# Editing a minibinder against a Paracoccaceae SGNH/GDSL hydrolase

The target was an SGNH/GDSL hydrolase family protein from Paracoccaceae, possibly a single domain of it. The binder was a 92-residue minibinder.

Target sequence: MFTCLNRTSMLCTFILCAACDNELEPANILAIGDSVIWWNIDDAQSVADVVADELAVTVTNAAIPGAVFLDAGDGIPSQYQPGPWEWVIMDGGANDLGVVCGSAAASGITERLVSSDARGGAIPAFVSDVRADGPSVVIMGYYFAPAAGGEFADCEADFEILNARLEAYADMTNGVFFAAAADVIDPGNLQHYDPDLIHPSAEGGRLIGAKIADVIRSATSP

Starting binder: MELKVFVNGEEVDVKVSVVEFDDVPLFNVFIPLKKNDTVKVEIEGKSVTLKAIKIELGILEVKTDDGKEIKALIFLYKNGDKYEARITIAEQ

In silico complex, binder last:
Amino acid sequence: MFTCLNRTSMLCTFILCAACDNELEPANILAIGDSVIWWNIDDAQSVADVVADELAVTVTNAAIPGAVFLDAGDGIPSQYQPGPWEWVIMDGGANDLGVVCGSAAASGITERLVSSDARGGAIPAFVSDVRADGPSVVIMGYYFAPAAGGEFADCEADFEILNARLEAYADMTNGVFFAAAADVIDPGNLQHYDPDLIHPSAEGGRLIGAKIADVIRSATSP
Amino acid sequence: MELKVFVNGEEVDVKVSVVEFDDVPLFNVFIPLKKNDTVKVEIEGKSVTLKAIKIELGILEVKTDDGKEIKALIFLYKNGDKYEARITIAEQ
């Protein structure tokens, strides 16, 4: 009885201890999206690099500059493959809107990305598929062009609508979270922006990455 | 819309993906490149030229003779050891 029970208990204990040790490994995070998540990657100063540093985990950055969401074959959804991911960080929609911002066409494209009730559209449908595979999802909202202007200055109203709908979607959806990049990027502070007045500087990327890391920390705290 | 893409001065065939929203066609084009390639994107006689040595955003805005407004965003970027360009175009 002692020997059989001890061998069985030791085997179960070793399996449980191995499982506990595996829980201490760095989380696997996939970042997907467009140029905002990609920018400064060659200097290890991208949004994804900042998240990796803040959380002391590995982040795989599959984001591609200029990627649209509404091209399922070659857009942002194609950057995701099932894998060992515990988290997916994503953005999407700025390049879909960027060619139509401020025009009558923008509302139709926004509706295709995320519906006015925040329940449907390409982004919620894709996030639902990701959630079915297991990962939690952080949707990064877009910040606005500098107060001084820039090529995306006409997008502010359209990005406000997109951000509001994505935040509402996240708030009603288990395992989905919204990171409000507009809360940390100051349109009055050009040090947050790359010289192109569109993309984040290294400091802008640091602020956004820290925001995303805080969202993830808050979601994983007891 | 008349779209032409040139790589190192030679016109190339491109695959165009089209999605239409409320009668506004969006066109998406992907161009594989090598380091130091020169890419020229021409829409309705207007053009922008980019070189595959750094990340660069090209912007074209064109008004056609029949009054359509065309806007294009051209992202040229490094992906690993390769260069790529992505073009998104709206025709209104």

The site consisted mostly of target loops, with some helical residues. It offered aromatic side chains (W38, W39, F152, H199), a largely nonpolar stretch from I64 to L70, a patch running from G98 to I109, and acidic residues including D74 and E151. The binder faced it mainly with β-strands.

All structures and effects on binding described here were computed, and none was measured in an experiment. Each variant was compared with the working design, initially the starting binder.

## I55L

Binder I55, in a loop, lay against target W38 and W39. With leucine there, the variant ranked about the same and was not kept. Leucine held both tryptophans and also reached target P65, but this exchange between similar hydrophobic side chains brought no computed gain.

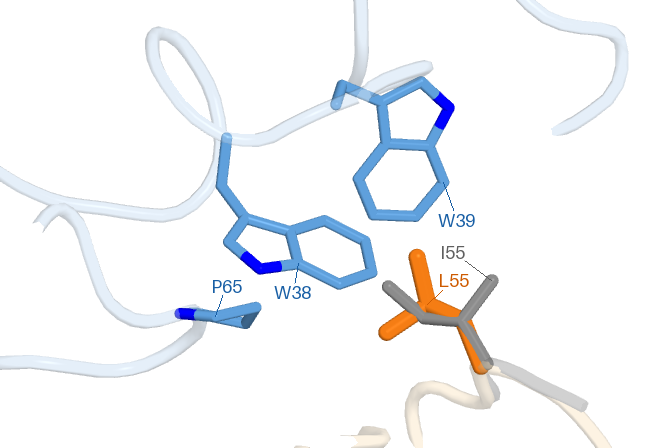
I55L is shown with target W38, W39 and P65, with the old side chain in gray, the new one in orange and target residues in blue. Here and below, any dashes link polar atoms that lie close in one sampled model; the text follows the consensus of the predictions, so the two can differ.

## V12K/V16I/Q92E

Binder loop residues V12 and V16 had no lasting contact with the target, while the terminal Q92 hydrogen-bonded to target S103. The ranking was essentially unchanged, and the edits were dropped. K12 and I16 stayed off the interface, and E92 kept the S103 bond while adding contact with target A105. Binder R86 lost its hydrogen bond to the backbone of target D74, with no evident net cost.

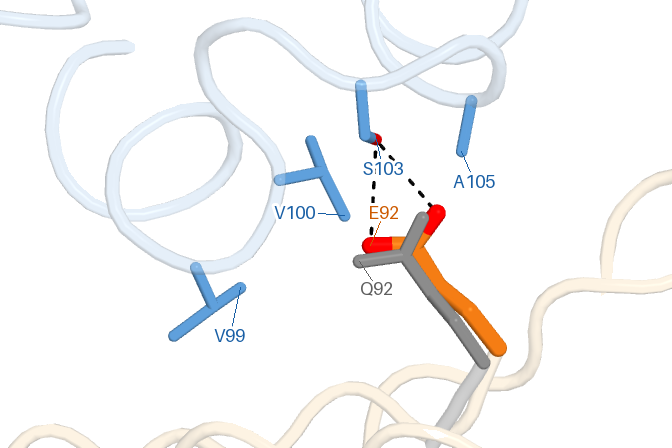
Q92E is shown with target V99, V100, S103 and A105.

## Q92V

This edit replaced the binder glutamine that bonded to target S103 with a small nonpolar residue. It was computed to be neutral and was not adopted. Valine only grazed target V100, S103 and A105, while binder L26 gained contact with target D96. The side-chain hydrogen bond at this position therefore appeared dispensable.

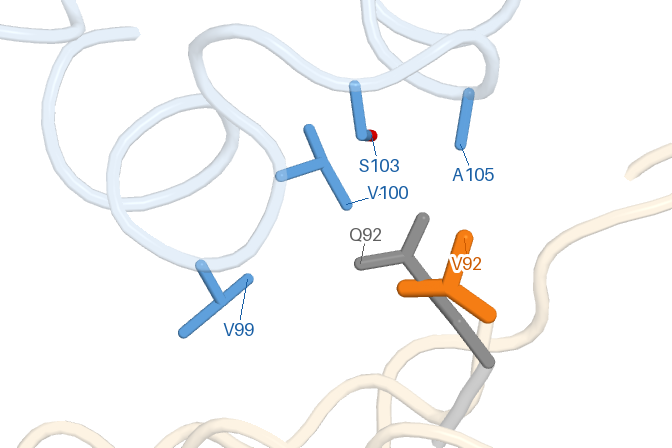
Q92V is shown beside target V99, V100, S103 and A105.

## K78I

Binder K78, on strand 7, brushed target W38 and D42. Isoleucine ranked lower, so lysine stayed. The new side chain made the same faint contacts, but binder R86 lost its contact with target I64 and both its salt bridge and backbone hydrogen bond to target D74. The cost may have come from that indirect disturbance, although how the edit caused it was unclear.

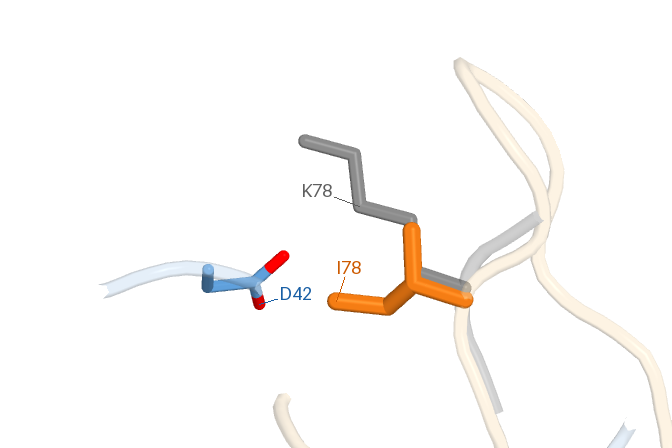
K78I is shown with target D42.

## L26Y/N28K/F75K

On binder strand 3, L26 rested on target I109 and N28 lightly touched target V68 and D71. Binder F75, on strand 7, sat among target S35, P65, G66 and H199. The variant ranked far lower and was discarded.

The complex could not be placed reliably, so no new contacts could be read. Putting a charged lysine where an aromatic ring had nestled against the target was a plausible cause, since burying a charge is costly. The other two edits could also have contributed.

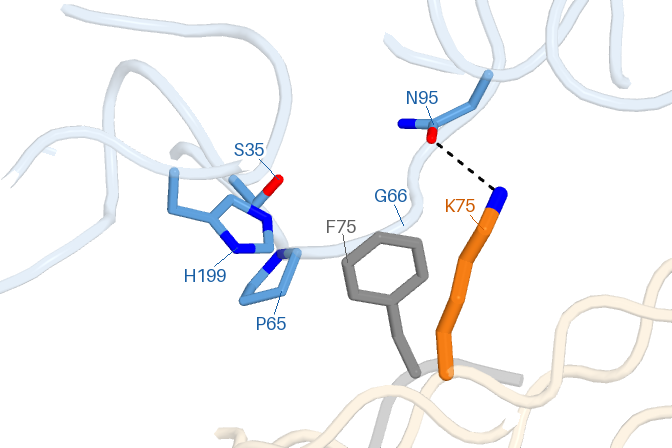
F75K is shown with target S35, P65, G66, N95 and H199.

## L57V/Y77R/I89V

Binder L57 skimmed target I198, and binder I89 skimmed target V99. Binder Y77 lay across target W38, I64 and P65. Together the edits were computed to be strongly unfavorable, and none was retained.

V57 settled against I198, V89 fell away from the target, and R77 kept I64 and P65 but lost W38. Binder F75, R86 and T88 also lost target H199, I64 and V68, respectively. Arginine probably covered this nonpolar surface less well than the tyrosine ring, though its effect was not isolated.

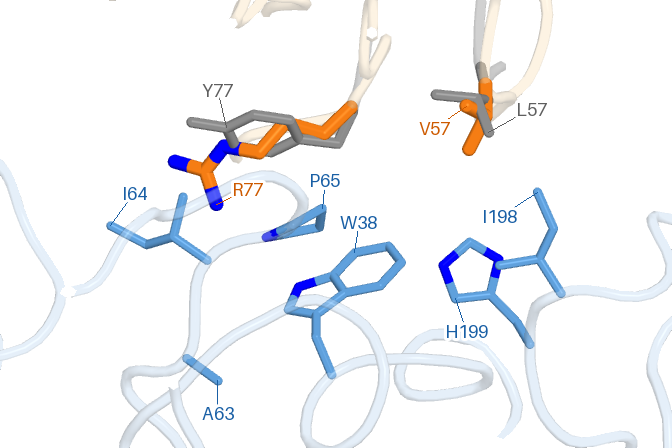
Y77R and L57V are shown with target W38, A63, I64, P65, I198 and H199.

## L26W/R86L/Q92L

Binder L26 touched target I109, and binder Q92 bonded to target S103. Binder R86, on strand 8, lay along target I64 and G66 and held target D74 through a salt bridge and a backbone hydrogen bond. This variant fell far below the working design and was set aside.

W26 spread over target V68, D96, V99 and I109, and L92 met target V100. L86 retained only G66, and binder T88 lost V68. Leucine cannot pair with a carboxylate, so losing the D74 interaction was a likely cost, though the bulky tryptophan may also have shifted the fit.

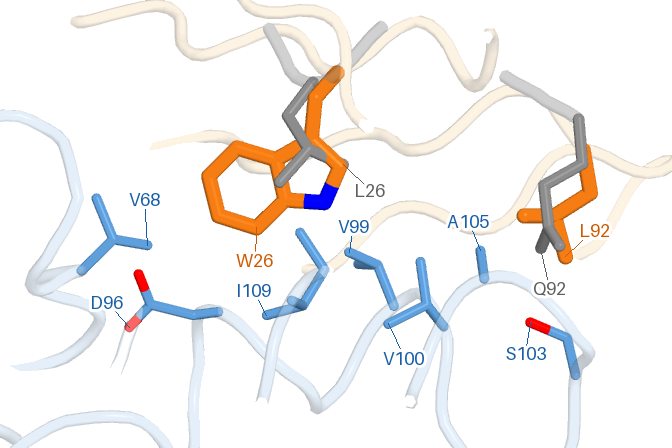
L26W and Q92L are shown with target V68, D96, V99, V100, S103, A105 and I109.

## K71M

Binder K71, on strand 7, rested against target V99. Methionine was computed to be unfavorable and was not kept. It still touched V99, so the contacts did not explain the drop. One possibility was that lysine's charged tip suited the surroundings, which included the backbone of target G98 and the acidic target E151.

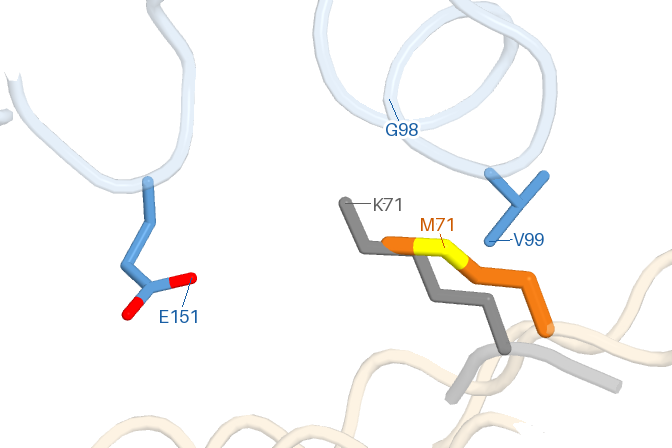
K71M is shown with target G98, V99 and E151.

## K71I

The same binder lysine, lying on target V99, was next changed to a branched hydrophobic residue. This variant also ranked lower, leaving K71 in place. Isoleucine preserved the V99 contact, and binder L26 picked up target D96. Both substitutions at this position suggested that nonpolar contact alone did not replace what lysine supplied.

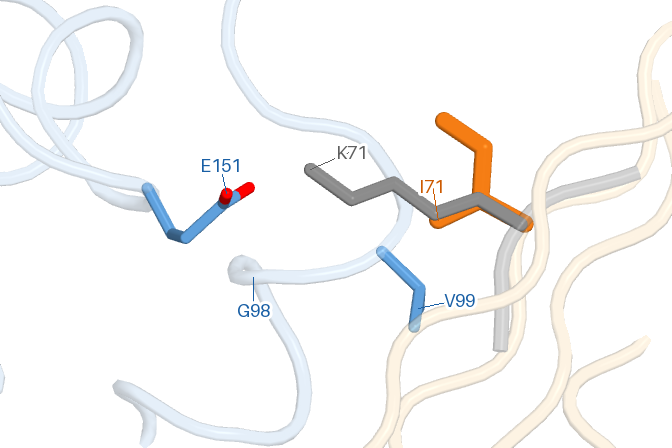
K71I is shown beside target G98, V99 and E151.

## I59H/K71W/K78T

Binder I59, on strand 6, touched target E151. Binder K71 lay on target V99, and binder K78 grazed target W38 and D42. The combination ranked far lower and was abandoned.

H59 added a hydrogen bond to E151, binder L57 gained contact with it, and binder E61 was no longer close to its like charge. W71 kept V99, while T78 only brushed W38. However, binder Y77 lost W38 and binder R86 lost target I64. Those losses and the removal of K71 may have outweighed the changes around E151, but no single edit could be blamed.

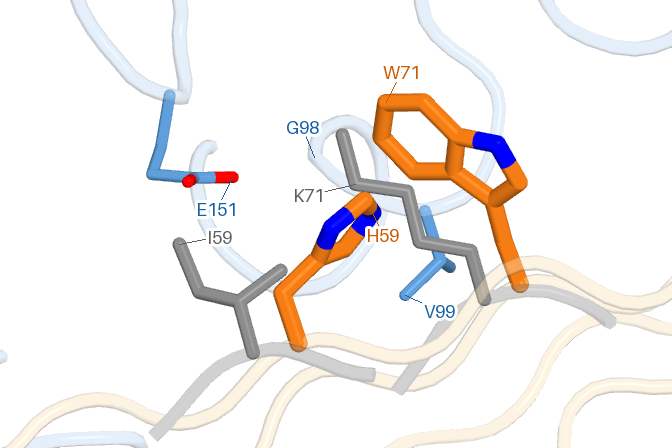
K71W and I59H are shown with target G98, V99 and E151.

## L76V

Binder L76 sat on strand 7 between F75 and Y77 and had no persistent contact with the target. The valine variant ranked higher and became the working design.

V76 did not touch the target either. Binder L26 gained target D96, but that contact had also appeared with Q92V and K71I without an improvement. Valine favors β-structure and may have steadied the strand that presented the two aromatic side chains, an inference the contacts could not confirm.

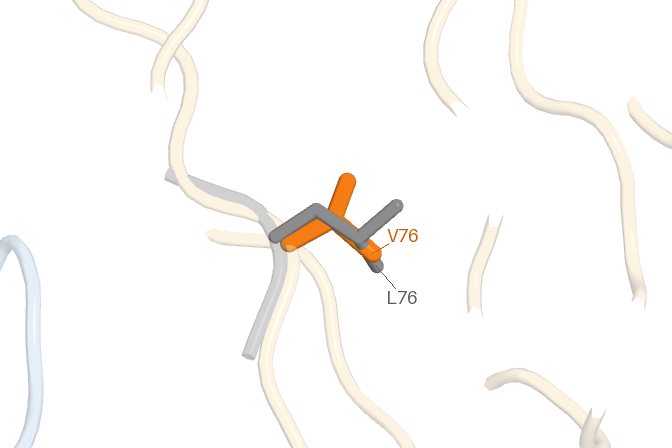
L76V is shown with no target residue close enough to be drawn.

## Q92Y

On the design now carrying L76V, binder Q92 still bonded to target S103. Tyrosine left the ranking about where it was and was not taken forward. It traded the hydrogen bond for contact with target V100, S103 and A105. As with valine, the result suggested a tolerant chain end.

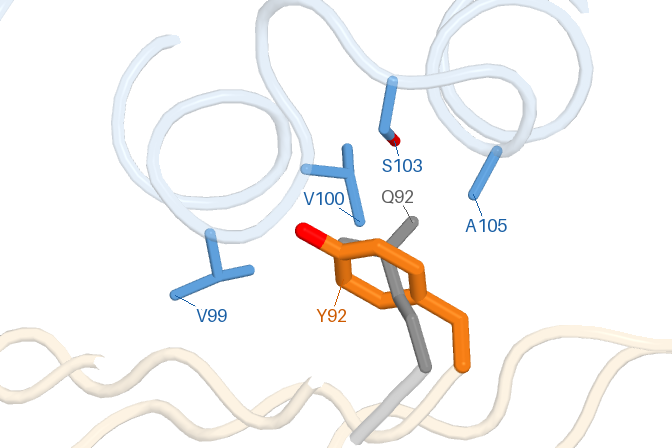
Q92Y is shown with target V99, V100, S103 and A105.

## T38I/I55A/K78P

Binder T38, on strand 4, lay away from the target. Binder I55 now touched target W38, W39 and P65, and binder K78 made only slight contact with W38. The three edits were computed to be favorable, and all joined L76V in the working design.

I38 remained off the interface. A55 gave up P65 but kept both tryptophans, and P78 pressed against target W38. Binder L57 gained target F152, and binder Q92 gained target A105. The compact alanine and proline may have let the binder sit closer around the tryptophans, though the gain could be credited only to the set.

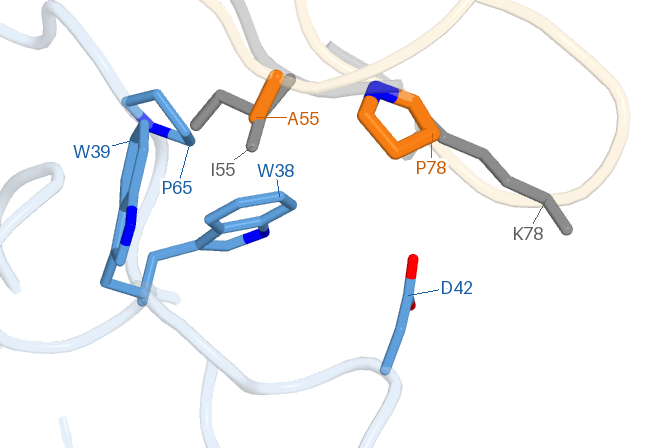
I55A and K78P are shown with target W38, W39, D42 and P65.

## V12I

Binder V12 remained in a loop clear of the target. Isoleucine made no appreciable difference to the ranking and was not kept. It formed no lasting contact either, as expected for a conservative edit away from the interface.

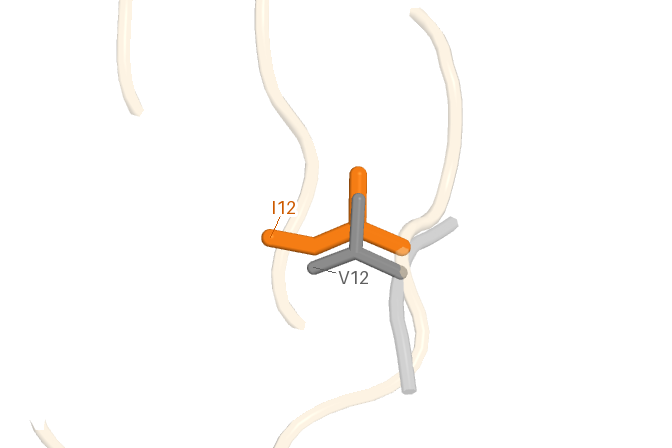
V12I is shown with no target residue near enough to appear.

## I59V

Binder I59 lay against target E151. Shortening it to valine gave a similar ranking, so isoleucine stayed. V59 kept the E151 contact, while binder L57 lost target F152. Neither that contact nor isoleucine's extra carbon seemed to matter much.

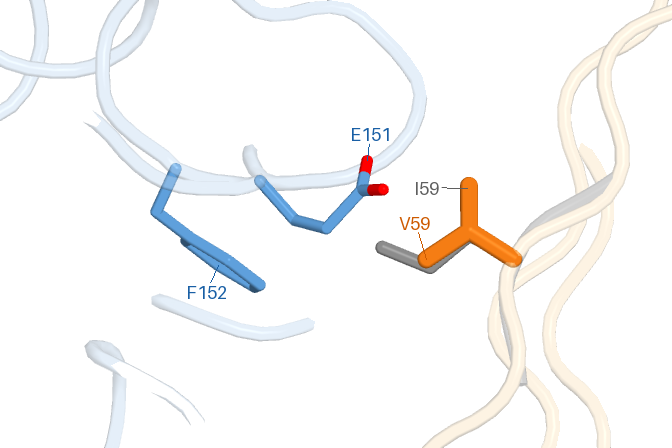
I59V is shown with target E151 and F152.

## The final design

The best design carried T38I/I55A/L76V/K78P. It ranked far higher than the starting binder, and its interface was predicted with confidence.

Final binder: MELKVFVNGEEVDVKVSVVEFDDVPLFNVFIPLKKNDIVKVEIEGKSVTLKAIKAELGILEVKTDDGKEIKALIFVYPNGDKYEARITIAEQ

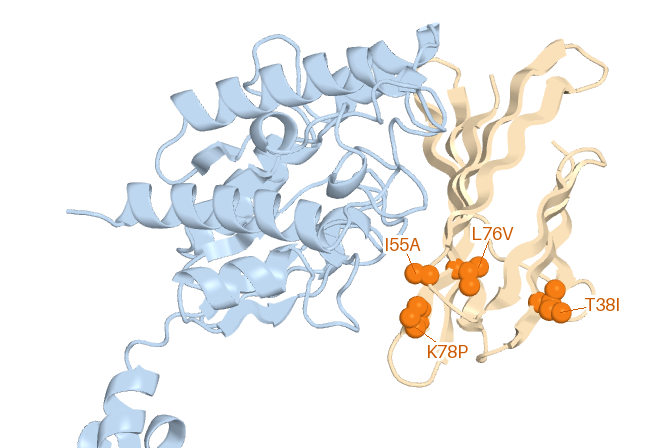
The whole final complex is shown with the target in pale blue, the binder in pale orange and the side chains that differ from the start as orange spheres.

## What this target wants from a binder

The predictions favored an interface centered on binder strands 7 and 8. Aromatic F75 and Y77 covered the target surface around W38, I64, P65 and H199, while L73, T88 and A90 surrounded target V99. On neighboring binder strands, hydrophobic F21, V24 and L26 met the target around A105 and I109.

Two positive binder residues appeared worth keeping. R86 paired with target D74, and K71 lay on target V99 and, in the final model, hydrogen-bonded to the backbone of target G98. Beside the target tryptophans, compact A55 and P78 were favored as a set with I38. Valine was favored at binder position 76 despite making no contact, while positions 12 and 92 were tolerant.

The predictions argued against a nonpolar residue at binder position 71 and against isoleucine at 78. Less directly, because the edits came in groups, they disfavored charged replacements for F75 or Y77 and the removal of R86. Added contacts alone were a poor guide to predicted binding, especially when existing ones were lost elsewhere.